# Design review: a minibinder against an ABM domain-containing protein from Rhodobacterales

Target, an ABM domain-containing protein from Rhodobacterales: MPIVAVGGLMPHPLRLGRFIALSQDSLKQASAHPGNLHAATHLFGVRAWSLTVWQDTAAMQDYARTGAHLQAMREISKVALASRFHRYPSDVVPSFAEARAVWLRAGRAD
Starting binder: MDISGMSPREILREMLRNYLLVLQRMLKASKKSDPEKFRKLKSMYYAVKRFAKANGFNFDLDFDPDD

Backbone model:
Amino acid sequence: MPIVAVGGLMPHPLRLGRFIALSQDSLKQASAHPGNLHAATHLFGVRAWSLTVWQDTAAMQDYARTGAHLQAMREISKVALASRFHRYPSDVVPSFAEARAVWLRAGRAD
Amino acid sequence: MDISGMSPREILREMLRNYLLVLQRMLKASKKSDPEKFRKLKSMYYAVKRFAKANGFNFDLDFDPDD
Repeated sequence: MPIVAVGGLMPHPLRLGRFIALSQDSLKQASAHPGNLHAATHLFGVRAWSLTVWQDTAAMQDYARTGAHLQAMREISKVALASRFHRYPSDVVPSFAEARAVWLRAGRAD
Repeated sequence: MDISGMSPREILREMLRNYLLVLQRMLKASKKSDPEKFRKLKSMYYAVKRFAKANGFNFDLDFDPDD
């Protein structure tokens, strides 16, 4: 069952250089990963967004816990003012608009 | 905006522009209602604007928080 991972982050405006470097390295890692079905980043509203789609949970977790993405997570409190990630199963690669809508609903359900 | 294929400098430009526009809205909203918030946002606005200029970006944002 494919898994969508969507993150919404408010970059620290005075640390954008490091934020961008970590984001681009994470995007490269995602795109190169054998279990990756889709990888993209977007700007919308006050946030930078990551959208990745994985063939299964194991592939997603392997990406998340290694390499450039692991380094980005280690530094996230230094380069982002706020961040939240949401994961959900999907048979299709969503549009960014669809993934963001799911992310928004997940935050409200709290 | 899909930024996946953009260079680091192009992404920096778009993020700085977006941040300045967001700060501009927040400054307008807080100017009369929350002076302490306005003061902190103004300091951030000028810091981001100075950072953008130092990196060679000039945005045509017709806005002055002191007006």

Every structure and every change in binding described here was predicted by computer, and none has been measured.

1. The first mutant combined D2S, M15L and Y19I, and it scored far below the running best, at this point the starting design. D2, in the binder's N-terminal loop, had lain against the target's H42, and S2 kept only a faint touch there. On helix 1, L15 held the target's L16, I20 and L43 but gave up F19. Also on helix 1, Y19 had hydrogen-bonded to the backbone of the target's P11; I19 lost that bond, though it kept P13 and reached the target's L16. Nearby loop contacts to T41, H42 and Q24 went too. Isoleucine has no polar side-chain group to replace tyrosine's hydroxyl, which probably contributed, but the three substitutions were not separated. The starting design stayed in place.

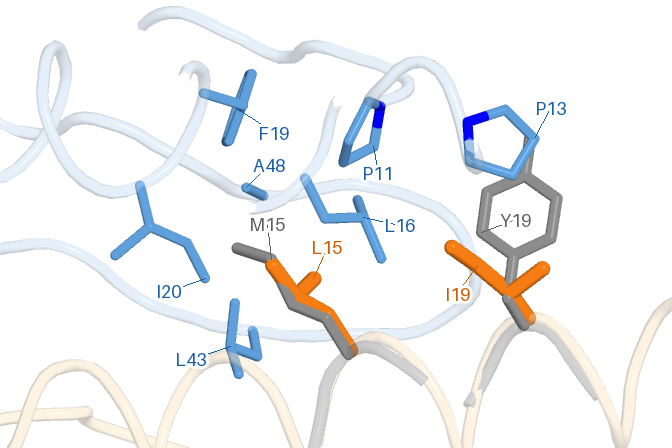
Close-up of M15L and Y19I near the target's P11, P13, L16, F19, I20 and L43, with the old side chains gray, the new ones orange and the target's residues blue. Dashes in these pictures mark polar contacts in a single prediction; some don't hold up in repeat predictions, and the text doesn't count them.

2. Next came I3T + P8Y + E14Q, a mutant that scored above the running best and replaced it. In the loop, I3 had rested on the target's T41, H42 and L43. T3 kept the backbone pairing with T41 and the contact with L43, and its side chain added hydrogen bonds to T41 and to the backbone of T41 and H42. At the start of helix 1, Y8 contacted the target's G17 and I20, where P8 had met Q24. Q14, like E14 before it, only grazed L43. Threonine's hydroxyl suits the exposed polar backbone here, but the trial could not say which substitution brought the gain.

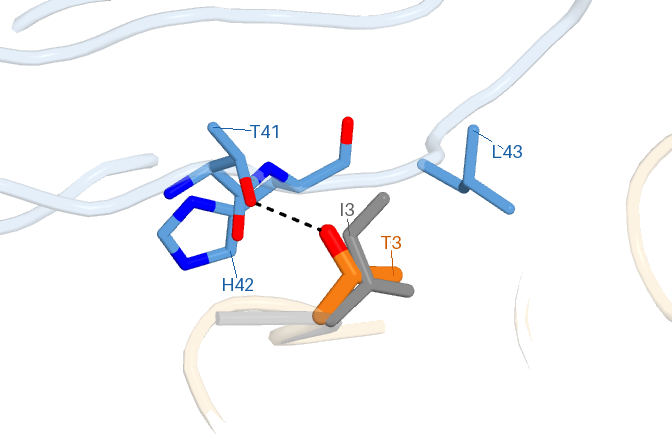
Close-up of I3T beside the target's T41, H42 and L43.

3. T3F + M15I + Y19W was tried on that new design. The mutant scored far below the running best and was dropped. Before the change, T3 was hydrogen-bonded along T41 and H42, M15 sat among the target's P11, L16, F19, I20 and L43, and Y19 held P13 and the backbone of P11. For the mutant, the model could not settle on a dependable placement of the binder, so there are no trustworthy new contacts to compare. The result counts against the combination and leaves each of the three substitutions unjudged.

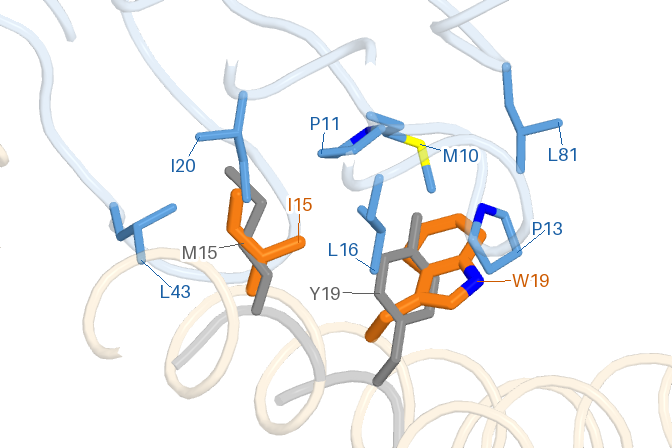
Close-up of M15I and Y19W near the target's M10, P11, P13, L16, I20, L43 and L81.

4. I11L was made alone, on helix 1. The mutant scored above the running best and was carried forward. The direct contact looked the same before and after: residue 11 lay against the target's I20 in both. The differences appeared at its neighbors on the helix, where Q14 now met L43, N18 met G45 and Y19 met V46. Leucine and isoleucine are equally greasy and nearly the same size, so the benefit may come from how the differently branched side chain lets the helix settle. That is an inference, but the gain itself belongs to this substitution, since nothing else changed.

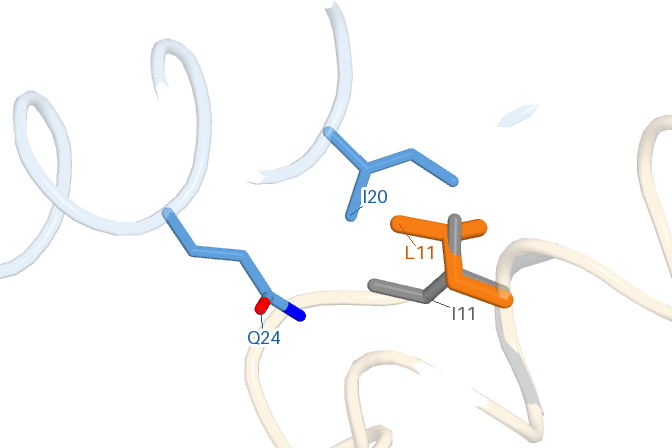
Close-up of I11L beside the target's I20 and Q24.

5. S4T + Y19W + F51S followed, and this mutant scored above the running best, becoming the new one. In the loop, T4 kept the side-chain hydrogen bond to the backbone of T41 that S4 had made, and its extra methyl group reached A40. On helix 1, W19 retained P13, V46 and the bond to the backbone of P11, while adding the target's M10, L16 and L81. On helix 2, F51 had touched L14, and S51 made no lasting contact. Q14 lost L43, and M44 gained P13. Tryptophan's large aromatic surface fits this greasy patch and probably helped, although the trio was never split.

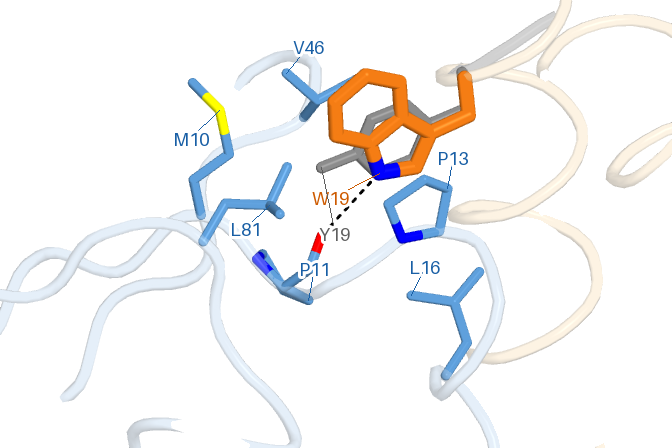
Close-up of Y19W among the target's M10, P11, P13, L16, V46 and L81.

6. D2E + L11F + L12Y gave a mutant that scored far below the running best, which was kept. This happened even though the helix gained contact. F11 spread from I20 to the target's F19, T41, L43 and A48, and Y12 added G17 to the L16 and I20 that L12 already held. In the loop, E2 lost H42, the backbone pairings of M1 with L43 and of T3 with T41 disappeared, and so did T3's side-chain bond to T41. A likely reading is that the bulkier aromatic rings cost the loop its place, though E2 may share the blame.

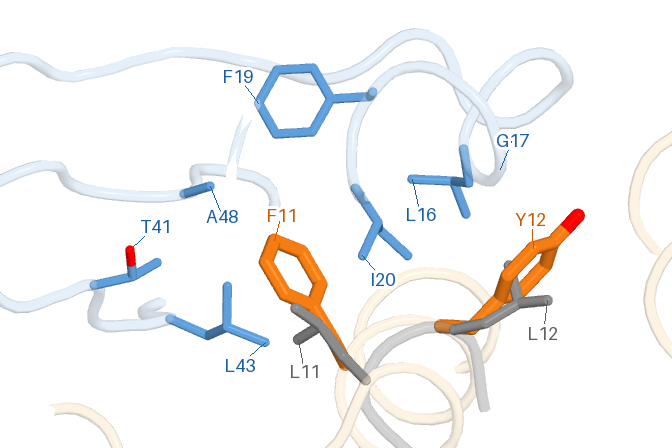
Close-up of L11F and L12Y near the target's L16, G17, F19, I20, T41, L43 and A48.

7. D2K was tested by itself, reversing the charge at the second loop residue. The mutant scored level with the running best and did not replace it. K2 lay against the target's H42 just as D2 had. Elsewhere, T4 gained a backbone hydrogen bond to T41 and Q14 regained L43, with no visible benefit. Since a negative and a positive side chain were predicted to do equally well, charge at this position seems to matter little.

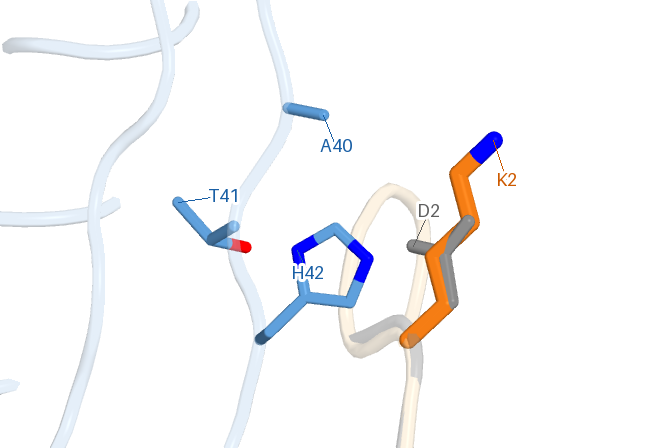
Close-up of D2K near the target's A40, T41 and H42.

8. D2N + T3I + Y8P changed two loop residues and the start of helix 1 together, and the mutant scored about even with the running best, which stayed. N2 still met H42. I3 gave up T3's side-chain hydrogen bonds but kept the backbone pairing with T41 and lay against T41, H42 and L43. P8 only brushed the target's I20 and Q24, where Y8 had met G17 and I20, and W19 lost its contact with the target's L16. For I3, greasy contact may have made up for the lost polar bonds.

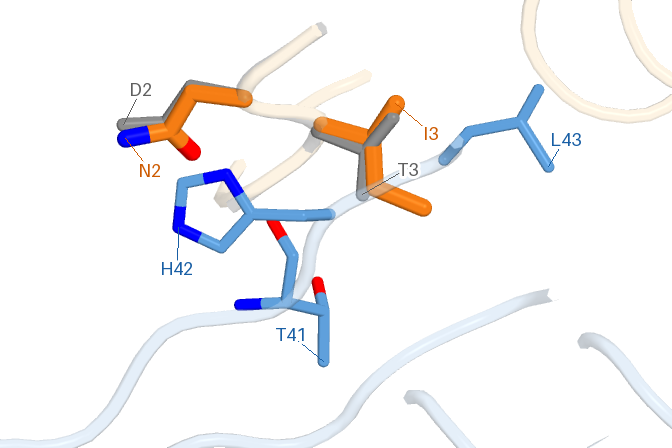
Close-up of T3I and D2N beside the target's T41, H42 and L43.

9. T3I was then made alone. The mutant again scored level with the running best, and the design was left unchanged. The exchange was the same as before: the side-chain hydrogen bonds to T41 and to the backbone of T41 and H42 went, while contact with T41 and H42 was added to that with L43. The backbone pairing with T41 survived. This strand of the target apparently accepts either a polar or a greasy side chain at residue 3, provided the backbone pairing holds.

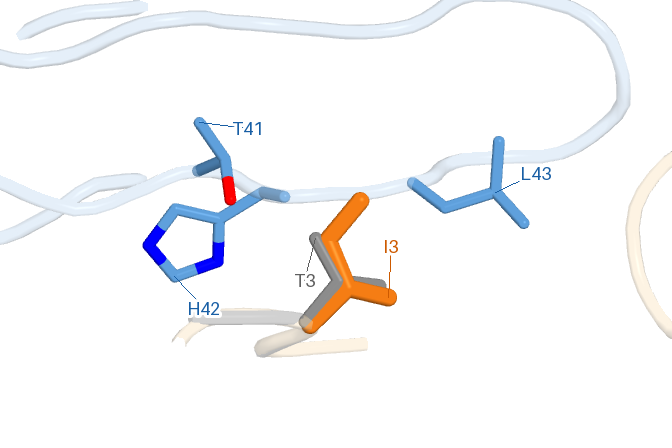
Close-up of T3I on its own, beside the target's T41, H42 and L43.

10. T4V + Y8K + M44K produced a mutant that scored below the running best and was set aside. V4 still touched A40 but lost the hydrogen bond to the backbone of T41, as valine has no hydroxyl. On helix 1, K8 reached the target's I20 and Q24 in place of G17 and I20. On helix 2, M44 had covered P13 and L14, and K44 kept neither. W19 also lost the target's L16. A charged lysine is a poor match for the greasy P13 and L14, so M44K is a plausible contributor, as is the missing bond at residue 4.

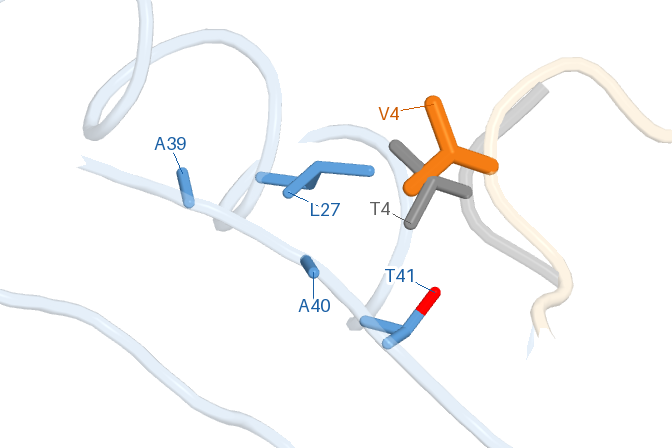
Close-up of T4V near the target's L27, A39, A40 and T41.

11. M6Y + L12A + L16E yielded a mutant that scored far below the running best, which remained. M6 had made a backbone hydrogen bond to Q24 from the loop, and Y6 made no lasting contact. On helix 1, A12 was left with only a slight touch on the target's L16 and I20. E16 still lay against the target's L16, but with a charged side chain. In the loop, T4 lost both A40 and its bond to T41. Shrinking one greasy helix residue and charging another probably weakened the helix's hold, though their shares cannot be separated.

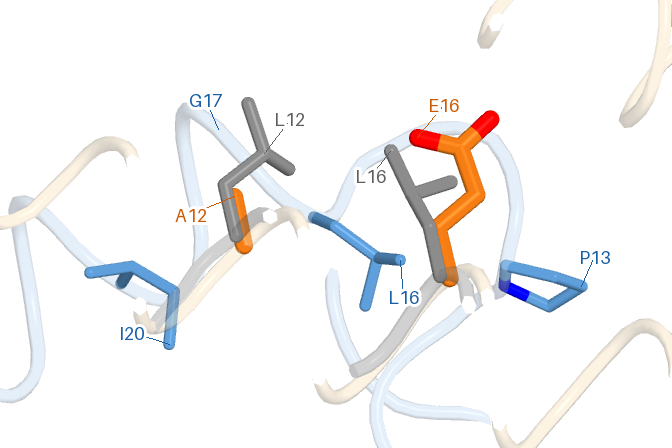
Close-up of L12A and L16E near the target's P13, L16, G17 and I20.

12. Y8P, made alone, restored the starting residue at the beginning of helix 1. The mutant scored about the same as the running best and was not adopted. Y8's contact with the target's G17 and I20 shrank to a light touch on I20 and Q24, and W19 let go of the target's L16. These losses carried no clear predicted cost, which suggests that the tyrosine's contact here is worth little.

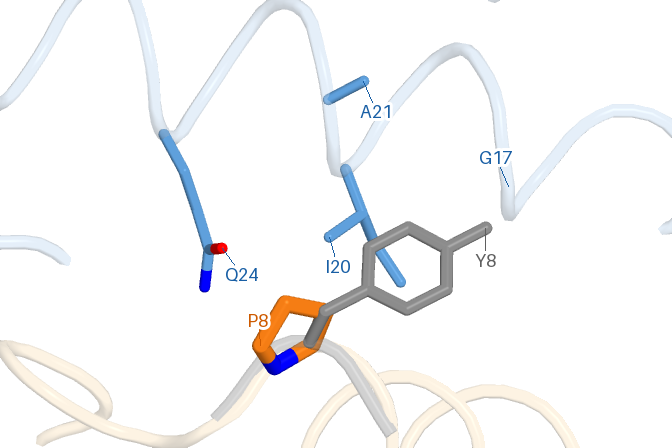
Close-up of Y8P near the target's G17, I20, A21 and Q24.

13. Q14E, also a single substitution on helix 1, restored another starting residue. The mutant scored level with the running best, which stayed as it was. Both side chains only skimmed the target's L43. With so little contact at stake, exchanging a neutral side chain for a charged one of similar size would be expected to change little.

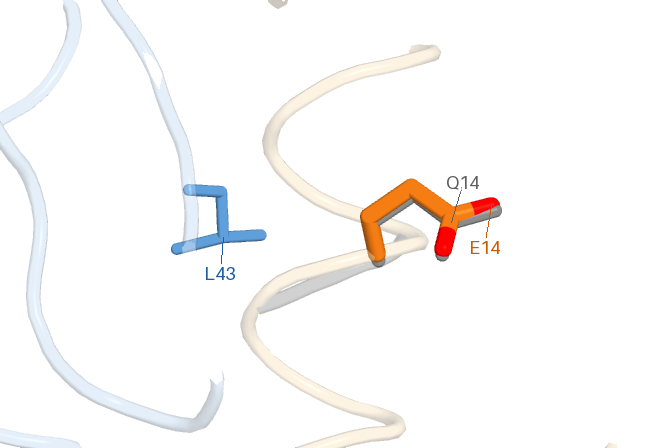
Close-up of Q14E beside the target's L43.

14. Y8S + L12Q + W19Y, all on helix 1, gave a mutant that scored far below the running best and was rejected. S8 merely brushed I20 and Q24. Q12 still lay against the target's L16 and I20, but with a polar side chain on a greasy surface. Y19 kept only P13, losing M10, L16, V46, L81 and the bond to the backbone of P11. N18 also left G45, and M44 left P13 and L14. The smaller ring at 19 and the polar group at 12 are both likely contributors.

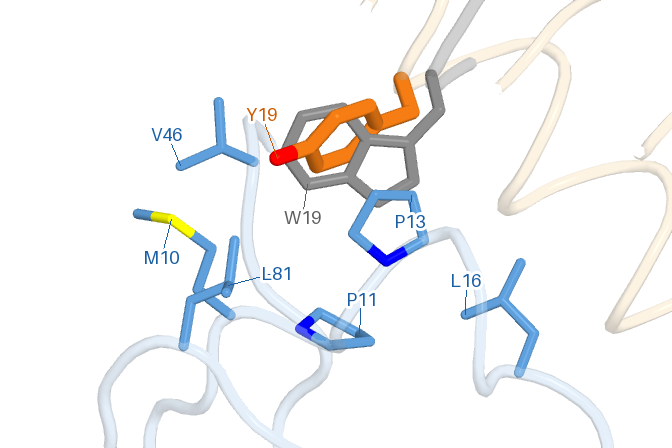
Close-up of W19Y among the target's M10, P11, P13, L16, V46 and L81.

15. A47G removed a single methyl group from helix 2. The mutant scored about level with the running best, so no change was made. A47 had rested on the target's L14, and G47 hardly reached it. The contact was small to begin with, which may be why losing it made no clear difference.

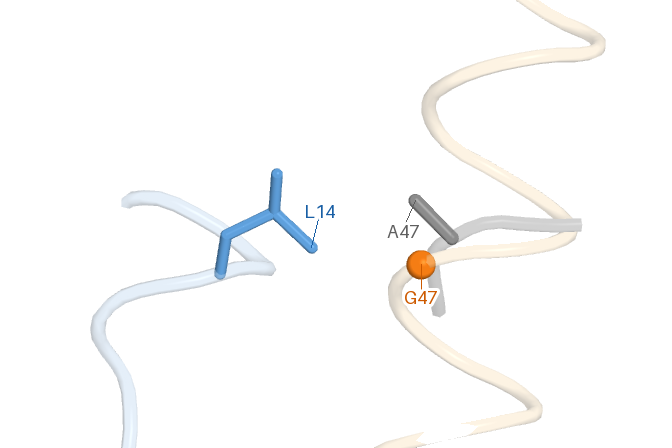
Close-up of A47G beside the target's L14.

16. Q14L + L16E + W19R changed three helix 1 residues, and the mutant scored far below the running best. L14 gained a firmer contact with L43, and E16 still lay against the target's L16. R19, however, only skimmed P11 and P13, losing the rest of W19's contacts and its bond to the backbone of P11. N18 lost G45, and M44 and A47 both lost L14. Placing charge at 16 and 19, against a mostly greasy surface, is the likely problem.

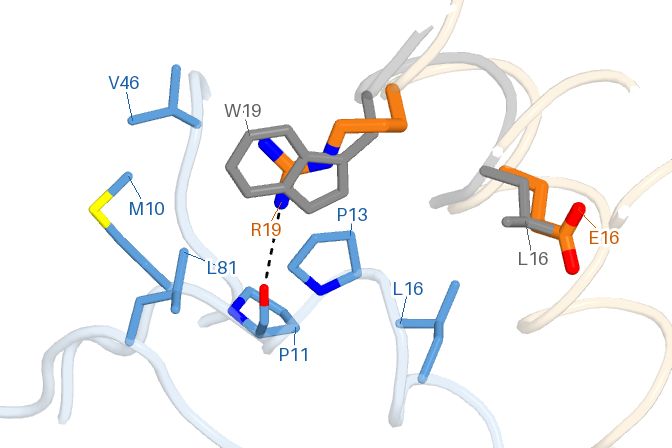
Close-up of W19R and L16E near the target's M10, P11, P13, L16, V46 and L81.

The best design overall was therefore the mutant from paragraph 5, which carries I3T, S4T, P8Y, I11L, E14Q, Y19W and F51S and is predicted to bind far better than the starting design.

Final binder: MDTTGMSYRELLRQMLRNWLLVLQRMLKASKKSDPEKFRKLKSMYYAVKRSAKANGFNFDLDFDPDD

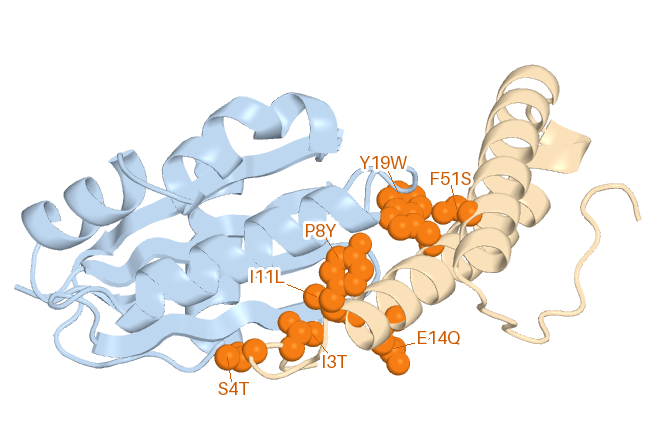
The whole final complex, with the target in pale blue, the binder in pale orange and the side chains that differ from the start as orange spheres.

The predictions favor a binder that lays a greasy helix 1 across the target's L16, I20 and L43 while its N-terminal loop pairs with the strand at T41 to L43. Position 19 appears to want a large aromatic side chain that can also hydrogen-bond to the backbone of P11. Tryptophan was in the best design, and tyrosine served earlier ones; isoleucine and arginine appeared only in mutants that fell far behind. Tryptophan also appeared in one such mutant, beside T3F and M15I, so it cannot rescue every combination.

Leucine is the best-supported choice at 11, where it beat isoleucine in a clean test. Keep leucine at 12 and 16 and methionine at 15: every replacement tried there came in a group that scored far worse, although none was tested alone. On helix 2, methionine at 44 suits P13 and L14 better than lysine seems to, with the same caution.

In the loop, a small side chain with a hydroxyl is favored at 4, as serine or threonine, to bond with the backbone of T41. Position 3 accepts threonine or isoleucine. Positions 2, 8, 14 and 47 tolerated single substitutions, which makes them reasonable places to adjust other properties. Returning 3, 8 or 14 to its starting residue cost nothing clear in the later design, so the early gain from that trio cannot be pinned on any one of them.

What to avoid is charge or lost bulk on the greasy face of helix 1, and extra aromatic bulk at 11 and 12 that may come at the loop's expense. More contact did not always mean a better predicted binder.